Target: cytochrome c domain-containing protein from a Nitrospirota bacterium.

Target sequence: MKKLMFGLVLMLCFSFTASADDVKNGEAIFHKKCKACHRLTDGTKVGPGLLGVTKRRSMEWLHRWLQNPKGMIKSGDPIAVALKKKYKKTMRKLKEMQTEQNRKDIIAFLKQNDSAL

Starting minibinder sequence: ETLEERREKLREYLARLKKGDTDKDELEEFFKEIKEFIRAVAKERGEDKDDVREDIKIVDEAVRRVLRKNNEEAREDFLDYVKLFLY

This is the structural model for those sequences.
Amino acid sequence: MKKLMFGLVLMLCFSFTASADDVKNGEAIFHKKCKACHRLTDGTKVGPGLLGVTKRRSMEWLHRWLQNPKGMIKSGDPIAVALKKKYKKTMRKLKEMQTEQNRKDIIAFLKQNDSAL
Amino acid sequence: ETLEERREKLREYLARLKKGDTDKDELEEFFKEIKEFIRAVAKERGEDKDDVREDIKIVDEAVRRVLRKNNEEAREDFLDYVKLFLY
Repeated sequence: MKKLMFGLVLMLCFSFTASADDVKNGEAIFHKKCKACHRLTDGTKVGPGLLGVTKRRSMEWLHRWLQNPKGMIKSGDPIAVALKKKYKKTMRKLKEMQTEQNRKDIIAFLKQNDSAL
Repeated sequence: ETLEERREKLREYLARLKKGDTDKDELEEFFKEIKEFIRAVAKERGEDKDDVREDIKIVDEAVRRVLRKNNEEAREDFLDYVKLFLY
């Protein structure tokens, strides 16, 4: 027995409105939370300069690192361990970086910083 | 005195430091007060004491740079770091 109910399911079909990455939000987070320890040049501050970082690290690695730096060091990730050894300081887990879109936005900002390379 | 009242007072000190308006004794008192504030915020938030110790070491290094060479770069680096706690 066929039911004629095809027309009403569309309301729950996906509108994927993937947010475009928001460089302005990424810049704001950088200035509030990252600038304290990082220059956008290659110059060291508390931590490494970030010039070229989006070319040196995969996007997957950057997402993991921004989300939980201590966890990556404890798990033995070779890059994370080397950074701790070199700079003798642990990058903090930031509340802002627990949102995937905020991580995408900061990475977009860093890509913009790297675009002249 | 509440943490917010202390924060506002420290923001006023930051504005004077940014301009290079620095009496050495006043600077040393401000540096002491900012570290006490960082500890007070950490206590209220229940932060890991190793993390707080690392924050204090970073501030101490930035303070030493300002006291050794009170130039714009040293002041800006210090200001950038302590703003994490004041804003």

All structures and effects on binding described here were computed predictions, and none was measured.

## Mutant 1: L84A

Leu84, on helix 4 of the binder, rested against the target's Lys33 and Ala36. The L84A mutant was predicted to associate with the target less readily than the starting design, which stayed as the current lead. The model could not place it on the target with confidence, so its contacts were uncertain. Alanine was probably too small to cover the surface that leucine had.

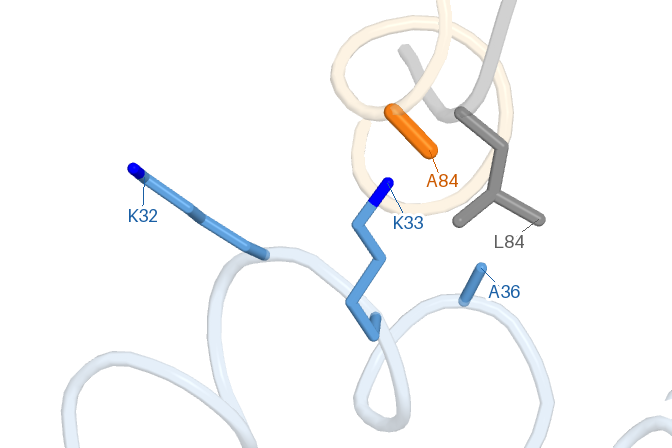
L84A beside target Lys32, Lys33 and Ala36, with the old side chain gray, the new one orange and target residues blue. The close-ups each come from a single predicted structure, whose polar contacts are dashed; the discussion ignores those that don't recur across predictions.

## Mutant 2: D51N

Binder Asp51, on helix 3, formed salt bridges with target Lys70 and Arg92, and also lay against Arg92 and hydrogen-bonded to its backbone. Judged against the current lead, the D51N mutant's predicted hold was looser. Asn51 kept no lasting contact, and binder Glu54 lost its hydrogen bond to the target's Thr90 backbone. The amide apparently gave up aspartate's interactions and supplied nothing in exchange.

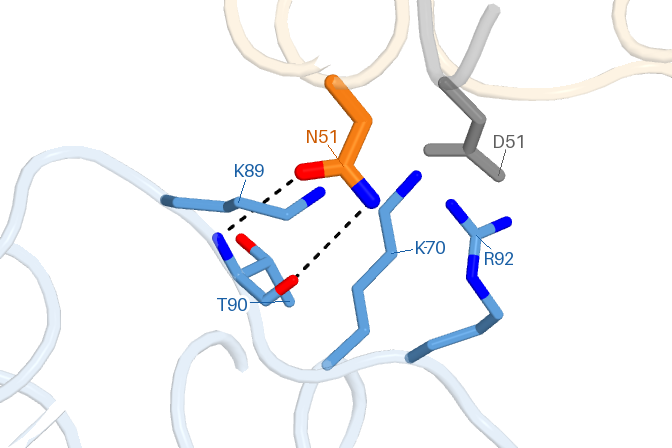
D51N near target Lys70, Lys89, Thr90 and Arg92.

## Mutant 3: D80Q

Asp80, on the binder's helix 4, leaned on target Lys35 and paired with the charges of Lys35 and Lys45. Introducing D80Q sharply lowered the predicted affinity. No reliable bound arrangement emerged. Removing a negative charge from between these lysines was a plausible cause, though there were no trustworthy contacts to confirm it.

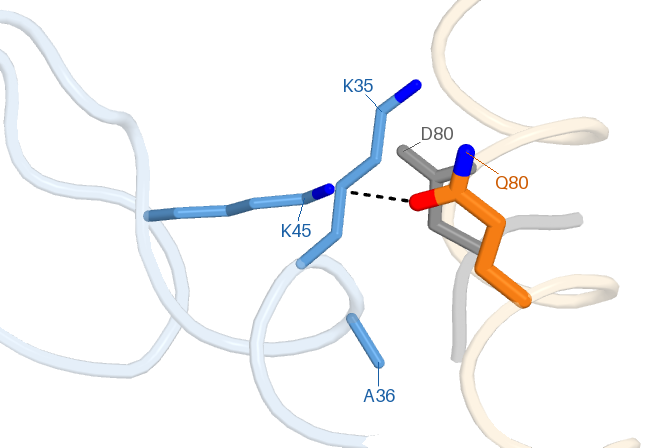
D80Q with target Lys35, Ala36 and Lys45.

## Mutant 4: D51M

This edit put methionine in place of binder Asp51, the partner of target Lys70 and Arg92. Swapped into the current lead, D51M boosted predicted binding and was carried forward.

Met51 lay against target Thr90 and Arg92. Elsewhere, binder Glu54 and Asp55 gained salt bridges to target Lys89, and binder Tyr81 reached target Val46. A long, flexible, nonpolar side chain can cover threonine's methyl group and arginine's hydrocarbon stem. That likely compensated for the lost charge in a way asparagine could not.

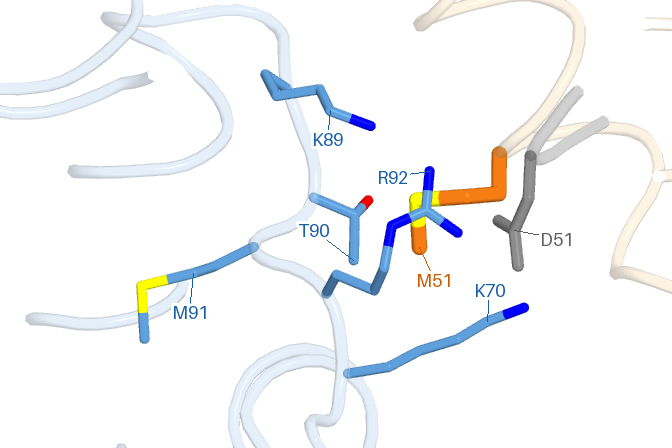
D51M among target Lys70, Lys89, Thr90, Met91 and Arg92.

## Mutant 5: D80L

In the current lead, now carrying D51M, binder Asp80 still formed salt bridges with target Lys35 and Lys45. The D80L mutant was computed to associate less readily than that lead. Leu80 settled against target Lys35 and Ala36, and binder Glu54 lost a hydrogen bond to target Thr90. Nonpolar contact seemed a poor substitute for charge pairing at this position.

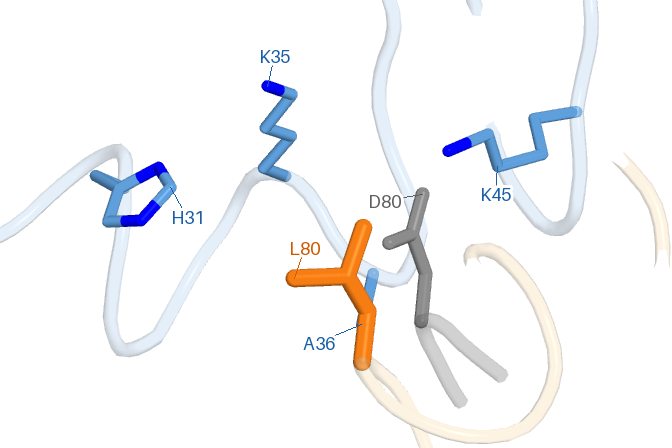
D80L alongside target His31, Lys35, Ala36 and Lys45.

## Mutant 6: K83Q

Binder Lys83, on helix 4, had no persistent contact with the target. With K83Q, the modelled hold was about as firm as that of the current lead, which was retained. Gln83 did not engage the target either. Binder Glu54 again lost a hydrogen bond to target Thr90 while keeping the one to its backbone, suggesting that the lost bond mattered little.

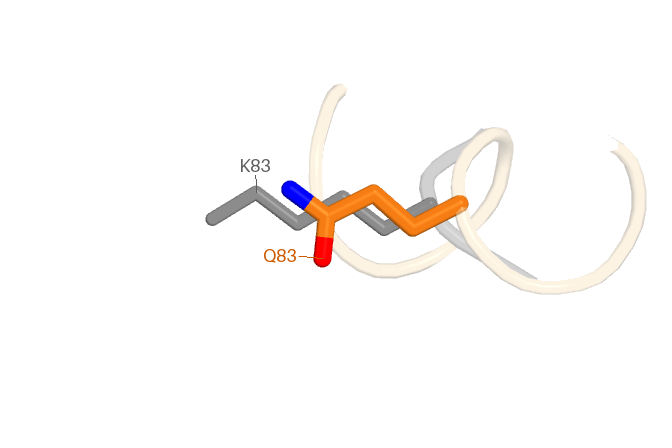
K83Q, with no target residue near enough to be drawn.

## Mutant 7: D80S

Serine replaced binder Asp80, the acid paired with target Lys35 and Lys45. Introducing D80S lowered the expected affinity relative to the current lead. Ser80 touched only target Ala36. A short hydroxyl side chain retained some polarity but apparently could not engage the lysines as a carboxylate did.

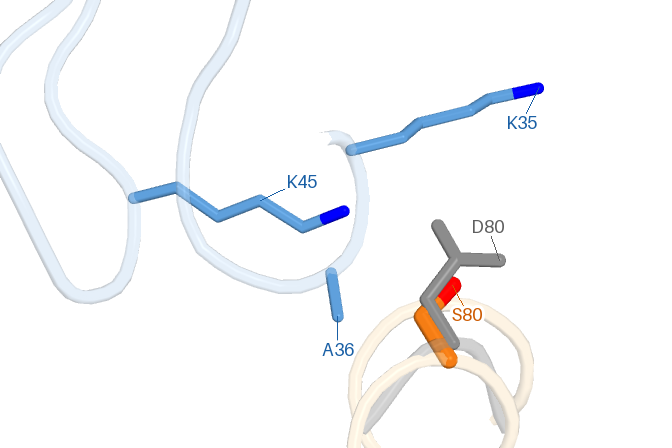
D80S next to target Lys35, Ala36 and Lys45.

## Mutant 8: E54P

Binder Glu54, on helix 3, formed salt bridges with target Lys84 and Lys89, lay along Lys89, and hydrogen-bonded to Thr90, including its backbone. Swapped into the current lead, E54P severely impaired predicted binding. Pro54 kept only the contact with Lys89. Losing the polar interactions probably contributed, and proline, which lacks a backbone amide hydrogen, may also have strained the helix.

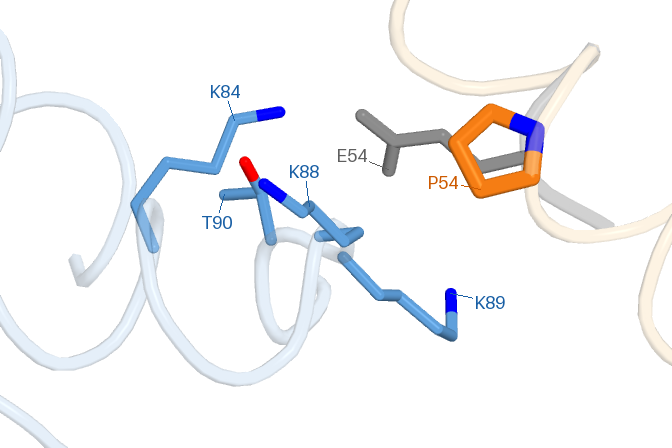
E54P facing target Lys84, Lys88, Lys89 and Thr90.

## Mutant 9: D55E

Binder Asp55, on helix 3, made salt bridges to target Lys89 and Arg92. The D55E mutant was predicted to associate less readily than the current lead.

Glu55 paired only with Arg92. Binder Glu54 lost its salt bridge to target Lys89, binder Tyr81 left target Val46, and the binder's Arg45 came close to the like-charged target Arg92. With charge unchanged, the extra methylene group had presumably disturbed the local fit.

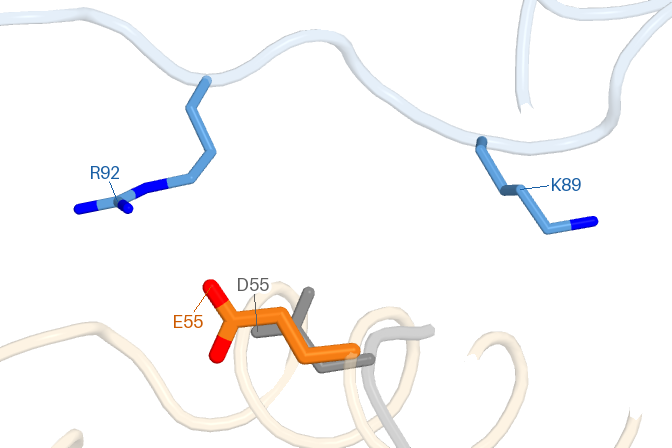
D55E with target Lys89 and Arg92.

## Mutant 10: D77Q

Binder Asp77, on helix 4, formed a salt bridge with target Arg39 and sat against target Lys45. Judged against the current lead, the D77Q mutant's computed hold was far looser. Gln77 merely grazed those residues, and a hydrogen bond from binder Glu54 to target Thr90 disappeared. This basic patch seemed to need a negative charge that an amide could not provide.

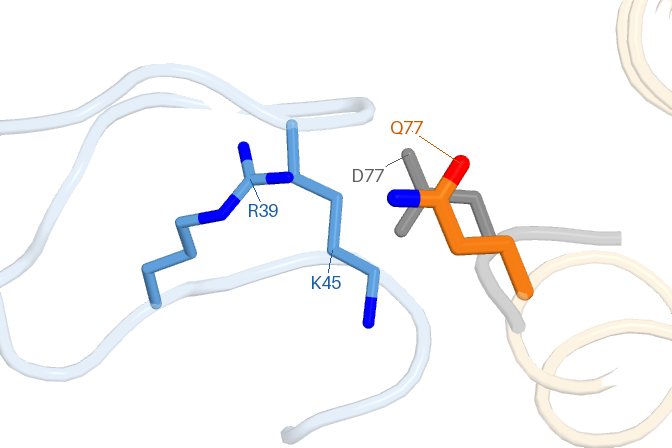
D77Q near target Arg39 and Lys45.

## Mutant 11: I58M

Binder Ile58, on helix 3, nestled against target Val46 and Lys89. Introducing I58M greatly lowered the predicted affinity. Met58 touched the same residues, so the contacts did not explain the drop. Isoleucine's compact, branched shape may have fitted better than a flexible, linear chain.

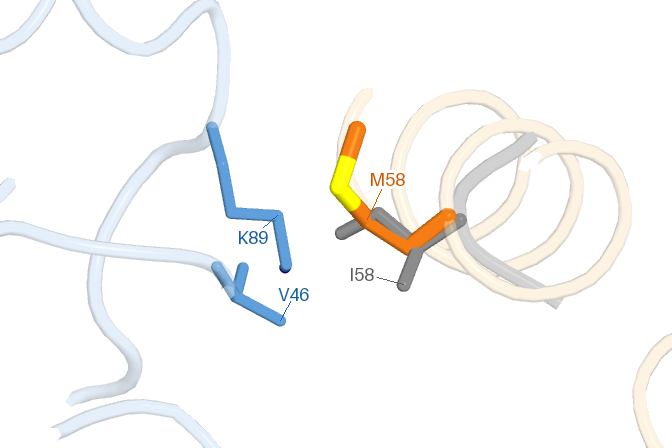
I58M beside target Val46 and Lys89.

## Mutant 12: D77T

Threonine took the place of binder Asp77, which paired with target Arg39 and lay against Lys45. In the current lead, D77T impaired modelled binding, though less severely than D77Q. Thr77 only brushed Lys45 and made no contact with Arg39. Both neutral replacements had lost the salt bridge, supporting the inference that the charge mattered here.

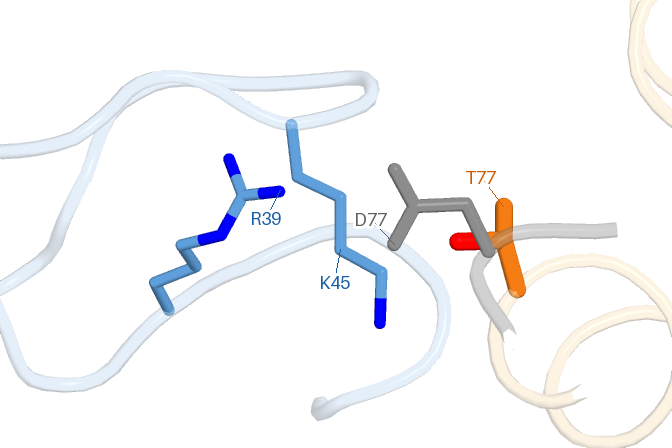
D77T alongside target Arg39 and Lys45.

## Mutant 13: L84Y

In the current lead, binder Leu84 contacted target Ala36. The L84Y mutant was expected to associate less readily than the lead. Tyr84 left Ala36 for target Arg92, lying against it and forming a hydrogen bond. Taken with L84A, this suggested that a medium-sized aliphatic side chain suited the Ala36 surface best, and that a new hydrogen bond elsewhere did not make up for leaving it.

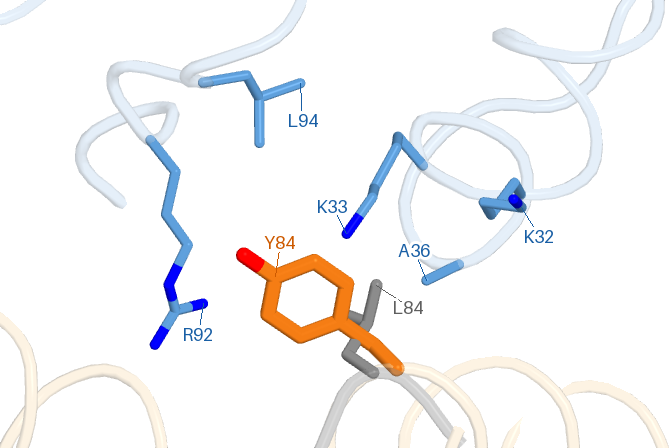
L84Y among target Lys32, Lys33, Ala36, Arg92 and Leu94.

## Mutant 14: E47Y

Glu47, in a binder loop, formed a salt bridge with target Arg92. Judged against the current lead, the predicted hold of E47Y was looser. Tyr47 rested against the same arginine. Aromatic rings can interact well with arginine, but from this loop the charge pair was apparently worth more.

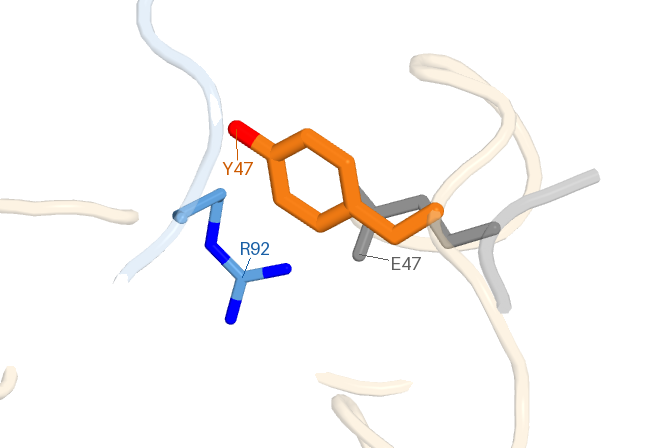
E47Y next to target Arg92.

## Mutant 15: E54L

Leucine replaced binder Glu54, which paired with target Lys84 and Lys89 and hydrogen-bonded to Thr90. Introducing E54L lowered the computed affinity by a large margin.

Leu54 retained only nonpolar contact with Lys89. Binder Met51 lost target Thr90 and binder Asp55 lost its salt bridge to Lys89, although binder Tyr81 gained contact with target Ala36. Since leucine favors helices, helix strain could hardly explain both this result and E54P. Their shared lack of a polar side-chain tip was the likelier cause.

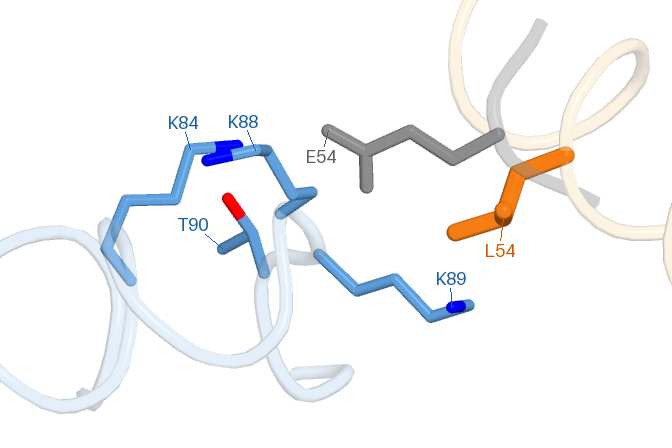
E54L facing target Lys84, Lys88, Lys89 and Thr90.

## Mutant 16: D80N

Binder Asp80, the partner of target Lys35 and Lys45, became asparagine, which is similar in shape but neutral. Swapped into the current lead, D80N impaired predicted binding.

Asn80 touched only target Ala36. Nearby, binder Asp77 lost its contacts with target Arg39 and Lys45, and binder Glu54 lost a hydrogen bond to target Thr90. Glutamine, leucine, serine and asparagine had all fallen short at position 80, pointing to charge as the property that counted.

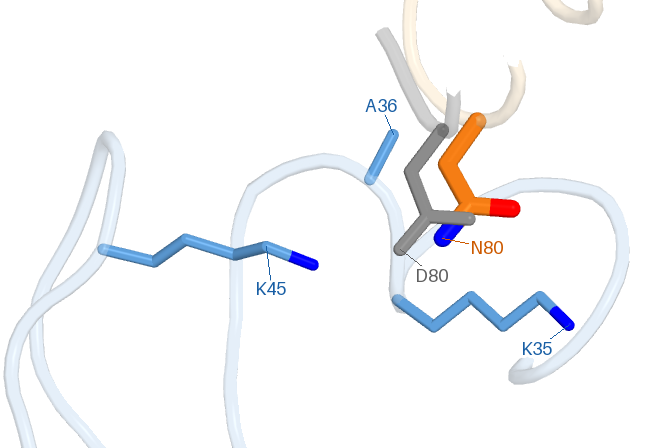
D80N with target Lys35, Ala36 and Lys45.

## Mutant 17: E54Q

This edit exchanged the carboxylate of binder Glu54 for an amide, at the position that paired with target Lys84 and Lys89 and hydrogen-bonded to Thr90. The E54Q mutant was predicted to associate more readily than the current lead, and replaced it.

Gln54 gave up the salt bridges but still lay along Lys89 and hydrogen-bonded to the Thr90 backbone. Binder Tyr81 shifted from target Val46 to Ala36, and binder Asp55 lost its salt bridge to Lys89. Proline and leucine had both forfeited the backbone bond, so it probably mattered more than the charge. The contacts did not show why glutamine surpassed glutamate, though a neutral amide generally costs less to strip of water.

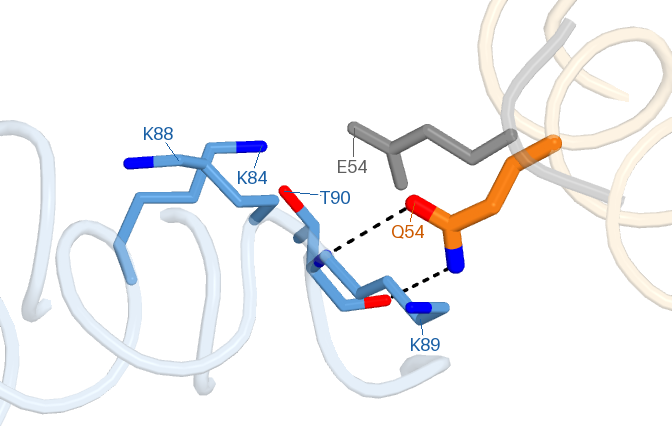
E54Q near target Lys84, Lys88, Lys89 and Thr90.

## Mutant 18: K69D

Binder Lys69, on helix 3, made no sustained contact with the target. Judged against the current lead, now D51M/E54Q, the K69D mutant's modelled hold was neither appreciably firmer nor looser, and the edit was not kept. Asp69 also stayed clear of the target. Extra negative charge seemed to offer little without a partner in reach.

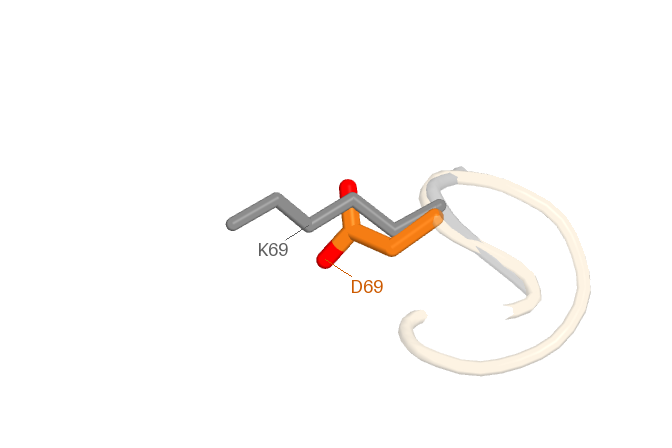
K69D, with no target residue close enough to be drawn.

## Best design and target preferences

The best design overall carried D51M/E54Q. It was predicted to bind far better than the starting design, with a confidently modelled interface.

Final sequence: ETLEERREKLREYLARLKKGDTDKDELEEFFKEIKEFIRAVAKERGEDKDMVRQDIKIVDEAVRRVLRKNNEEAREDFLDYVKLFLY

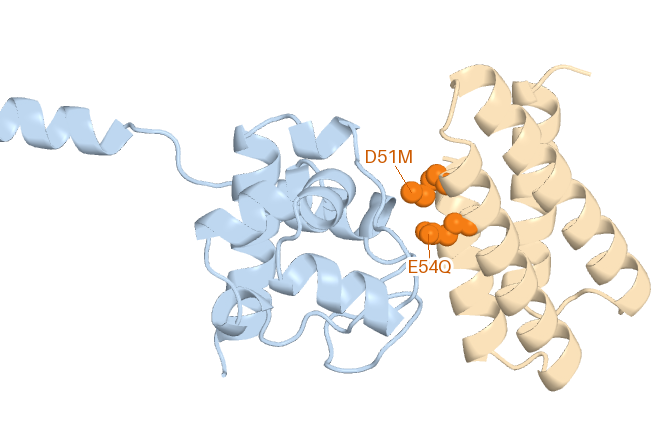
The whole final complex, with the target pale blue, the binder pale orange and the side chains changed by D51M/E54Q as orange spheres.

Against this lysine- and arginine-rich surface, the predictions favored well-placed acids. On binder helix 4, these were Asp77, facing target Arg39 and Lys45, and Asp80, facing Lys35 and Lys45. Target Arg92 was best served by loop residue Glu47 and the short Asp55 on helix 3. Binder Glu73 and Asp48 also paired with target Arg39 and Lys70, respectively, but were never varied.

Other binder positions favored neutral side chains: methionine at 51 against target Thr90 and Arg92, glutamine at 54 to hydrogen-bond with the Thr90 backbone, branched isoleucine at 58 against Val46 and Lys89, and leucine at 84 against Lys33 and Ala36. Binder Tyr81 covered target Ala36 and Cys37, though its contribution went untested.

The predictions argued against neutralizing binder positions 47, 77 or 80, lengthening Asp55, and placing asparagine at 51, proline or leucine at 54, methionine at 58, or a much smaller or larger residue at 84. Charge changes away from the interface, at 69 and 83, brought no predicted benefit.